Case study: a minibinder on the bleomycin resistance protein of an uncultured Litoreibacter

The most distinctive residue of this site is a phenylalanine on a target helix, which offers a binder a broad aromatic surface. A second phenylalanine lies close by on a strand, next to a glutamate, so greasy and charged features sit side by side. The target is a bleomycin resistance protein, a family known for sequestering the antibiotic bleomycin. The binder is a minibinder of 68 residues. Structures and outcomes alike are computed, not measured: binding effects are predicted by scoring interfaces that a model has generated.

Target sequence: MPIEPFLDCRDVAVSVEFYTKVLDFELVVVPDPDPQQFGSRYAAVSRDGDILHLSSHRREDGAFGASIYVRVENVDELCERFVENGIKLSVPDGGKTPVNQTWGMREIGFRDPDGNKLTFGQTIA

Starting binder sequence: HKRRVKRVLNVPSKSEESAEEFIRELLQYLGVGDDYRIRFLEERRYSEDGRVFIFEVEFDEDELRWLQ

The predicted pose of the binder on its target:
């Protein structure tokens, strides 16, 4: 049963823009336009059946920098699309090109606007 | 004829109680009726101060309204 992570965001609208426009996720729960509603600070995005929940409700955990692993079929093709969407492949998170790791995965990592880390990995075979 | 589904949620929070309360508010917002179950599975740490609580949530699939 796949785990559906929640990511803390400073601004859910900014995060939705990043995940949908840069990382090629689909928006599946739109933030409520009424700022007084619970849903104005919540969204959900999906990619290939992987669901991410985005919240700026700040449940006082205060911790940004969650780490999310997303399995993909072709990490090189994905990275090419990210570059076409305007992402700069930054160095801190393996921002050059996907890398073959000794544990059998070819991976590349990015940070979202709030510092959450997303690693995209393809099985080497 | 309702299909029951189980989802596993990974919720950063200061406490199990705060995480469960957030999940209940979220389910209400998403239009899930009163026939759902929340079961705490485990707590994990992802940093010195970062805690995440993992829950199993069970509800009727057709009550969830994505992109209403």
């Amino acid at each position: 049963m796949p785990i559906e992570p929640f990511l803390d965001c400073r601004d859910v609208a900014v995060s939705v823009e990043f995940y949908t426009k840069v990382l090629d996720f689909e928006l599946v729960v739109v933030p409520d336009p009424d700022p007084q509603q619970f849903g104005s600070r919540y969204a959900a995005v999906s990619r290939d059946g992987d669901i991410l929940h985005l919240s700026s409700h700040r449940r006082e955990d205060g911790a940004f920098g969650a780490s999310i692993y997303v399995r993909v079929e072709n990490v090189d093709e994905l990275c090419e699309r990210f570059v076409e969407n305007g992402i700069k492949l930054s160095v801190p998170d393996g921002g050059k090109t996907p890398v073959n790791q000794t544990w059998g995965m070819r991976e590349i990592g990015f940070r979202d606007p709030d510092g959450n880390k997303l690693t995209f990995g393809q099985t080497i075979a | 004829h309702k299909r029951r589904v189980k989802r596993v949620l990974n919720v950063p929070s200061k406490s199990e109680e705060s995480a469960e309360e957030f999940i209940r508010e979220l389910l209400q917002y998403l239009g899930v009726g009163d026939d759902y179950r929340i079961r705490f599975l485990e707590e994990r740490r992802y940093s010195e101060d970062g805690r995440v609580f993992i829950f199993e949530v069970e509800f009727d699939e057709d009550e969830l309204r994505w992109l209403q």

The helix phenylalanine is the target's F38, and its strand neighbours are F6 and E4. In the starting design, the binder's first strand (R7 to P12) runs along the target's E4 and F6, held partly by backbone hydrogen bonds from V8 and N10. The binder's first helix places F22, E25, L26 and Y29 against F38. Further out, the side chain of Y46 hydrogen-bonds to the backbone of the target's A63, and W66, in a loop near the binder's end, rests on V28, V29 and H53. Each variant below is compared with the running best, which at first is this design.

The first variant is E25M/L26I, two neighbouring swaps in the binder's first helix. Predicted affinity decreases greatly, and the running best stays. E25 lies against the target's F38, while L26 fills the space between F6, F38 and Y42. The new side chains have no reliably modelled placement, so their contacts are unknown. Isoleucine is as greasy as leucine but branches differently, which may suit this pocket less well.

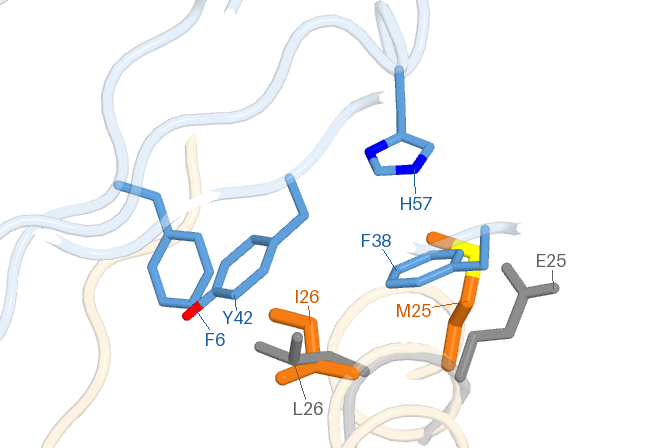
E25M/L26I laid onto the earlier design's pose, with the old side chains in gray, the new ones in orange and the target's F6, F38, Y42 and H57 in blue. These views use one predicted model apiece and draw its polar contacts as dashes; the text counts only contacts that most of the models share.

L9V/Y46L/L67Y touches two strands and the loop near the end of the chain. Computed binding goes down sharply, so the design is unchanged. L9 packs against the target's E4 and F6, Y46 holds A63 and also touches G65 and A66, and L67 only grazes V28. No trustworthy pose shows what replaces them. One likely cost is at Y46, since leucine has no hydroxyl and its side chain cannot hydrogen-bond to A63.

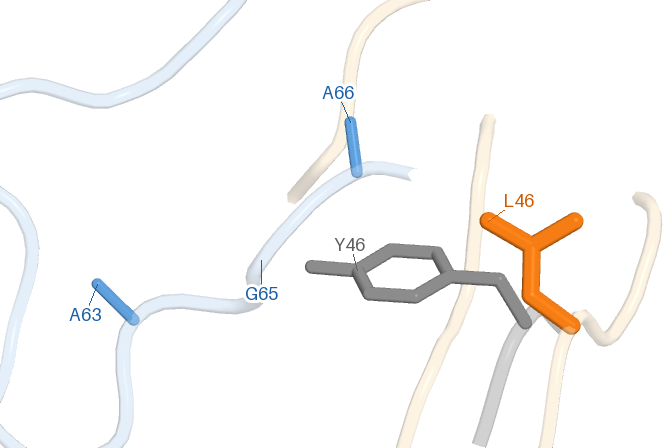
Y46L beside the target's A63, G65 and A66.

V11I/F22H pairs a strand swap with a helix swap. The modelled interaction gets much weaker, and the running best is kept. V11 packs on the target's F6, and F22 reaches F6, F38, S55 and H57. The variant's own contacts cannot be read with confidence. Histidine is more polar than phenylalanine, which plausibly makes it a poorer partner for two target phenylalanines.

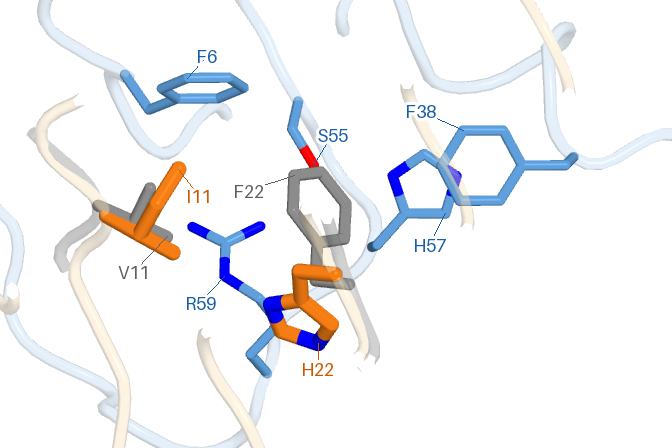
V11I/F22H laid onto the earlier design's pose, near the target's F6, F38, S55, H57 and R59.

E25Q/E56M/L67M changes the first helix, the third strand and the end loop. Predicted affinity drops by a large margin, and the swaps are not carried forward. Only E25 has a firm contact beforehand, against the target's F38; E56 brushes M1 and L67 brushes V28. The model gives no dependable view of the new residues, and the old contacts do not explain so large a loss.

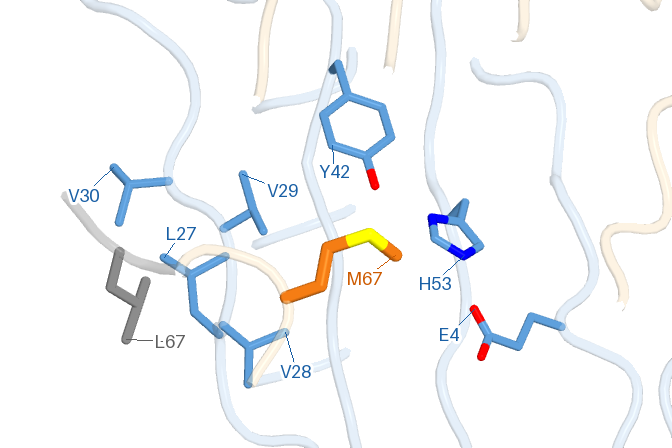
L67M laid onto the earlier design's pose, near the target's E4, L27, V28, V29, V30, Y42 and H53.

P12S/S13N sits where the first strand gives way to a loop. Computed binding goes down, a plain loss though not a drastic one, and the running best stands. P12 packs on the target's F6, whereas S13 has no lasting contact. The new arrangement is uncertain, but serine is smaller and more polar than proline, so it probably covers F6 less well.

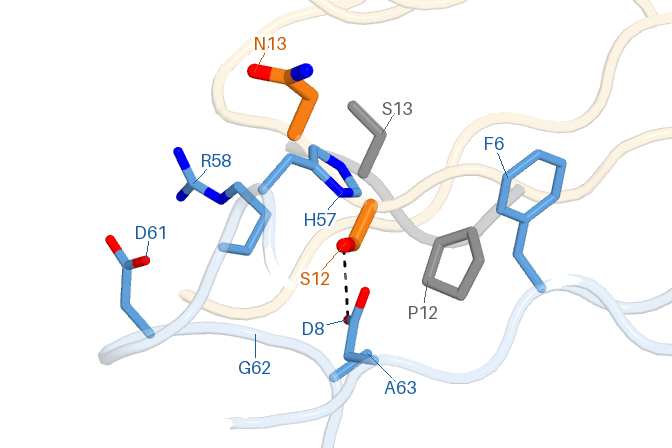
P12S/S13N near the target's F6, D8, H57, R58, D61, G62 and A63.

L9N/E56L combines a swap in the first strand with one in the third. The modelled interaction weakens greatly, leaving the running best in place. L9 lies on the target's E4 and F6, and E56 has only a light touch on M1. Where the new side chains settle is unclear. Polar asparagine is likely a poor substitute for leucine against F6, though the swap at E56 comes with it.

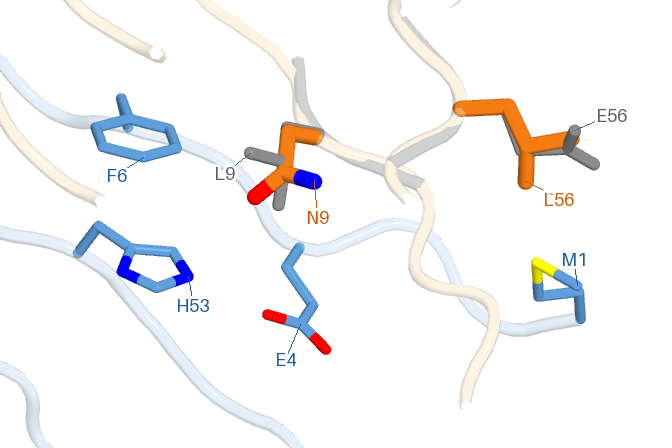
L9N/E56L laid onto the earlier design's pose, near the target's M1, E4, F6 and H53.

N10A/E17S/G50R spans the first strand, the first helix and the third strand. Predicted affinity increases greatly, and this variant becomes the running best. A10 gives up the packing of N10 on the target's I3 but keeps the backbone hydrogen bonds with E4 and F6. Position 17 has no steady contact before or after. R50 goes from a glancing touch on A63 to a side-chain hydrogen bond with the backbone of G65, which may help. Elsewhere, L30 loses its packing on V29, and Y46 loses its hold on A63. The gain belongs to the three swaps together.

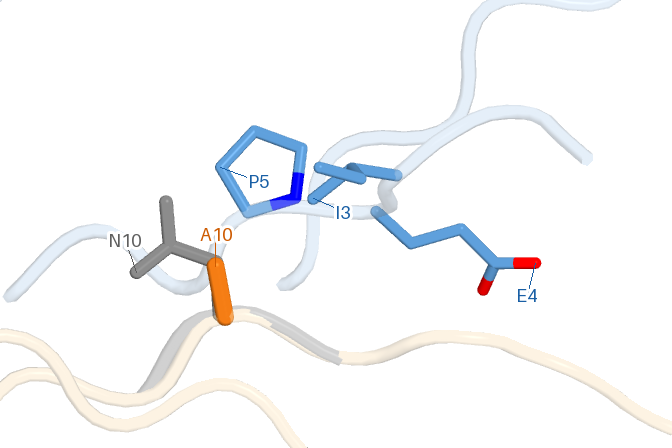
N10A beside the target's I3, E4 and P5.

H1G/S18E alters the start of the chain and the first helix. Computed binding goes up, a clear gain, and both swaps are carried forward. Position 1 never touches the target steadily, and E18 loses even the faint contact that S18 has with the target's R58. The contacts therefore do not explain the improvement.

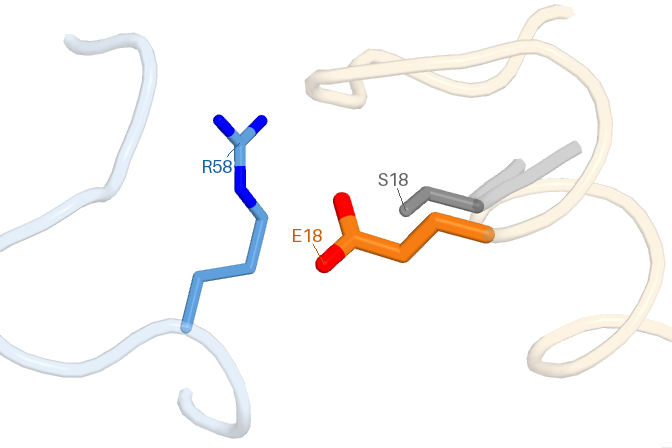
S18E near the target's R58.

R7Q/K14E/F22Y changes the first strand, the loop after it and the first helix. The modelled interaction becomes much weaker, and the running best holds. In that design R7 forms a salt bridge with the target's E4, K14 forms one with D61, and F22 packs on F6, F38 and H57. The variant's pose is not reliable. Charge offers a plausible reason: glutamine is neutral, and glutamate at position 14 would face D61 with a like charge.

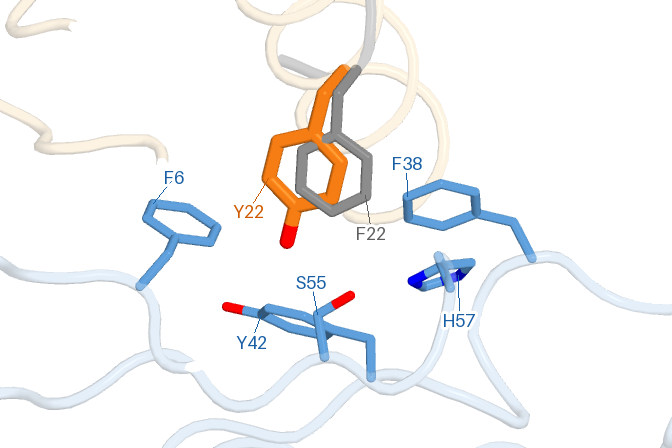
F22Y laid onto the earlier design's pose, near the target's F6, F38, Y42, S55 and H57.

E25W/Y29S swaps two residues of the first helix. Predicted affinity falls steeply, and neither change is kept. E25 packs on the target's F38, and Y29 on F38 and G39. With no firm pose for the variant, the inference rests on size: serine is far too small to replace the tyrosine ring over F38, while tryptophan may be too bulky beside it.

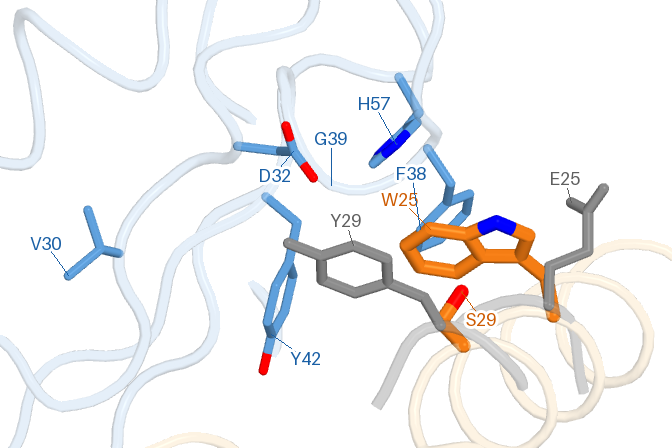
E25W/Y29S laid onto the earlier design's pose, near the target's V30, D32, F38, G39, Y42 and H57.

V11I/D34K joins a strand swap to one in a loop. Computed binding is essentially unchanged, so the running best is retained. I11 packs on the target's F6 just as V11 does, and position 34 has no steady contact either way. Both side chains at position 11 are greasy and branched, which fits the lack of change.

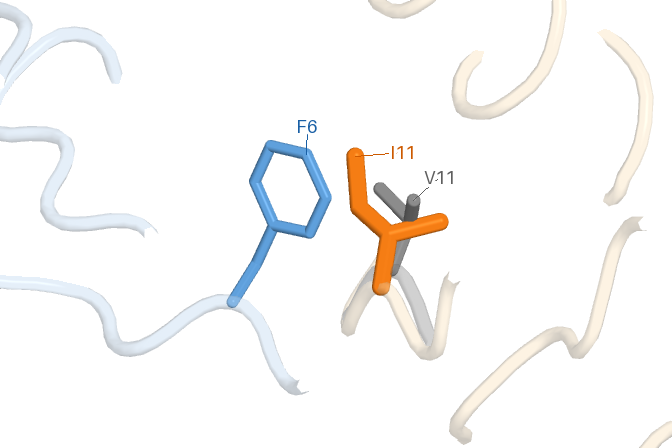
V11I beside the target's F6.

E25D/D49E shortens one acidic side chain in the first helix and lengthens another in a loop. The modelled interaction stays about level, and the running best does not change. D25 still packs on the target's F38, and E49 still only skims A63. The salt bridge between K14 and D61 disappears from the model, with no visible penalty.

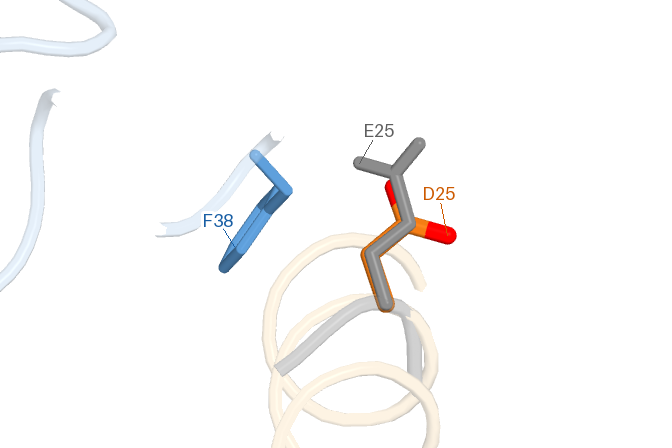
E25D beside the target's F38.

L9M/F22Q/Y29N places one swap in the first strand and two in the first helix. Predicted affinity decreases by a wide margin, and the running best remains. L9 covers the target's E4 and F6, F22 packs on F6, F38 and H57, and Y29 on F38 and G39. The replacements cannot be placed with confidence. Two aromatic rings give way to polar amides, a likely loss against F38.

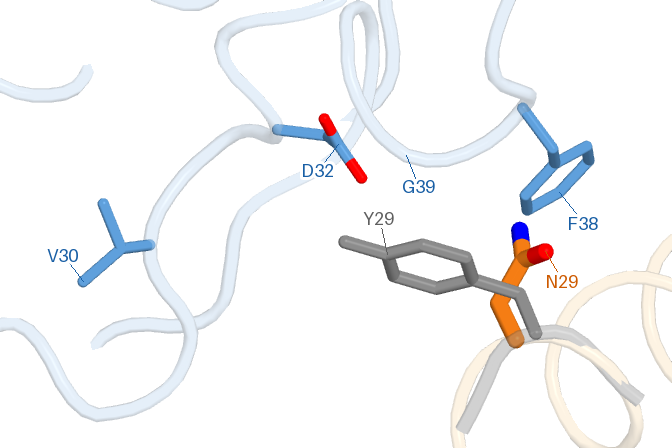
Y29N laid onto the earlier design's pose, near the target's V30, D32, F38 and G39.

R7S/L9H/L26I alters two strand residues and one helix residue. Computed binding drops heavily, so none of the three is adopted. The salt bridge from R7 to the target's E4 is at stake, as are L9's packing on E4 and F6 and L26's on F6, F38 and Y42. The new pose is unsettled. Serine carries no charge to pair with E4, a probable part of the loss.

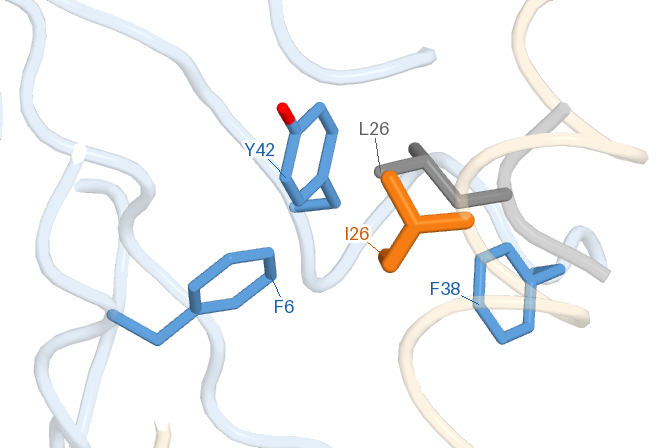
L26I near the target's F6, F38 and Y42.

K6W/R44I changes the first and second strands. The modelled interaction gets far weaker, and the running best stays. W6 merely grazes the target's M1, as K6 does, and I44 loses a slight touch on I3. R50 gains packing on F64, while K14 loses its salt bridge with D61. That same bridge vanishes in E25D/D49E without a penalty, so the contacts leave this large drop unexplained.

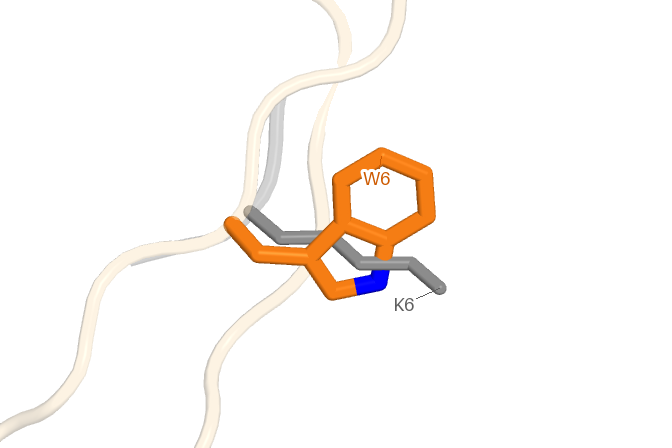
K6W, with no target residue close enough to be drawn.

R7Y/L9G/R50V touches the first and third strands. Predicted affinity goes down greatly, and the design is not updated. R7 holds the target's E4 by charge, L9 packs on E4 and F6, and R50 has by now only light contacts from A63 to S67. The variant's contacts are not dependable, but glycine has no side chain with which to cover F6, a likely contributor.

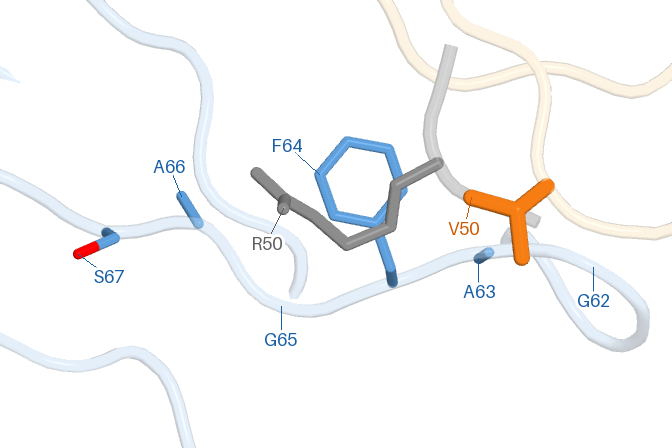
R50V near the target's G62, A63, F64, G65, A66 and S67.

P12D/W66I swaps the end of the first strand and the loop near the chain's end. Computed binding falls by a large amount, and the running best is unchanged. D12 keeps the backbone hydrogen bond to the target's R58 but loses the packing on F6. I66 has no steady contact, whereas W66 packs on V29 and H53. The K14 salt bridge with D61 is lost as well. The missing greasy and aromatic contacts probably matter, though the two swaps cannot be separated.

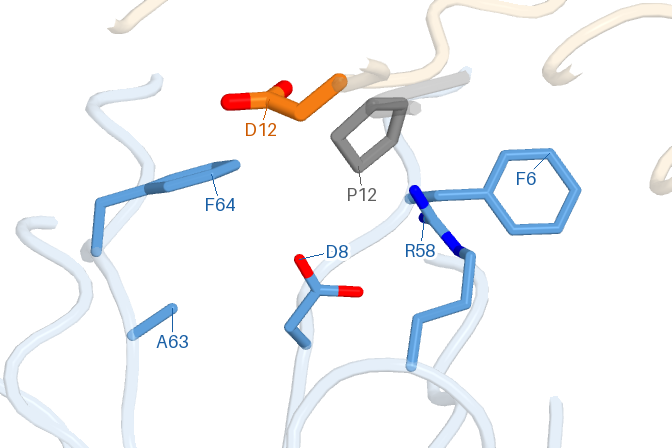
P12D near the target's F6, D8, R58, A63 and F64.

The overall best is therefore the starting design with H1G/N10A/E17S/S18E/G50R, and its predicted affinity is far higher than that of the start.

Final binder sequence: GKRRVKRVLAVPSKSESEAEEFIRELLQYLGVGDDYRIRFLEERRYSEDRRVFIFEVEFDEDELRWLQ

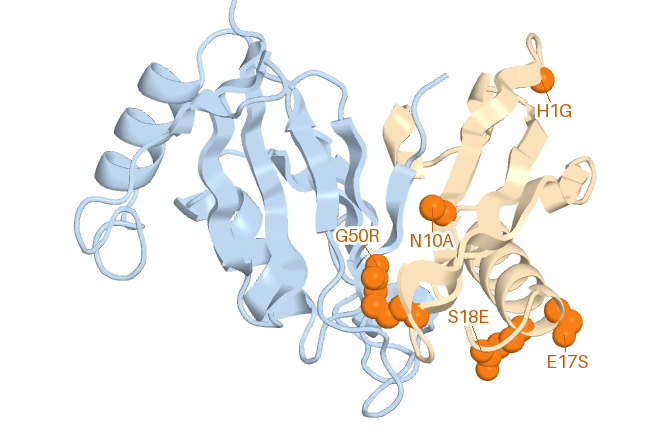
The whole complex, with the target in pale blue, the binder in pale orange and the side chains that differ from the start as orange spheres.

What this target wants, as far as the predictions show, is a greasy and aromatic surface over F6 and F38, with a positive charge beside E4. At position 9 they favor leucine: valine, asparagine, methionine, histidine and glycine all come with large losses, though always alongside other swaps. At position 22 they favor phenylalanine over histidine, tyrosine and glutamine. The case against histidine is the clearest, because its partner V11I proves neutral later, albeit in a different background. Leucine at 26 and tyrosine at 29 also look worth keeping, as does arginine at 7 for its salt bridge with E4, but no swap there is tested alone.

Some positions are more forgiving. Position 11 accepts valine or isoleucine, and position 25 accepts glutamate or aspartate, while methionine, glutamine and tryptophan at 25 appear only in variants that lose heavily. Proline at 12 and tryptophan at 66 are the safer choices for packing on F6 and on V29 and H53. The predictions also favor the set N10A/E17S/G50R, and then H1G/S18E, without showing which member of either matters. The main things to avoid are polar or undersized side chains facing F6 and F38, and the loss of positive charge opposite E4.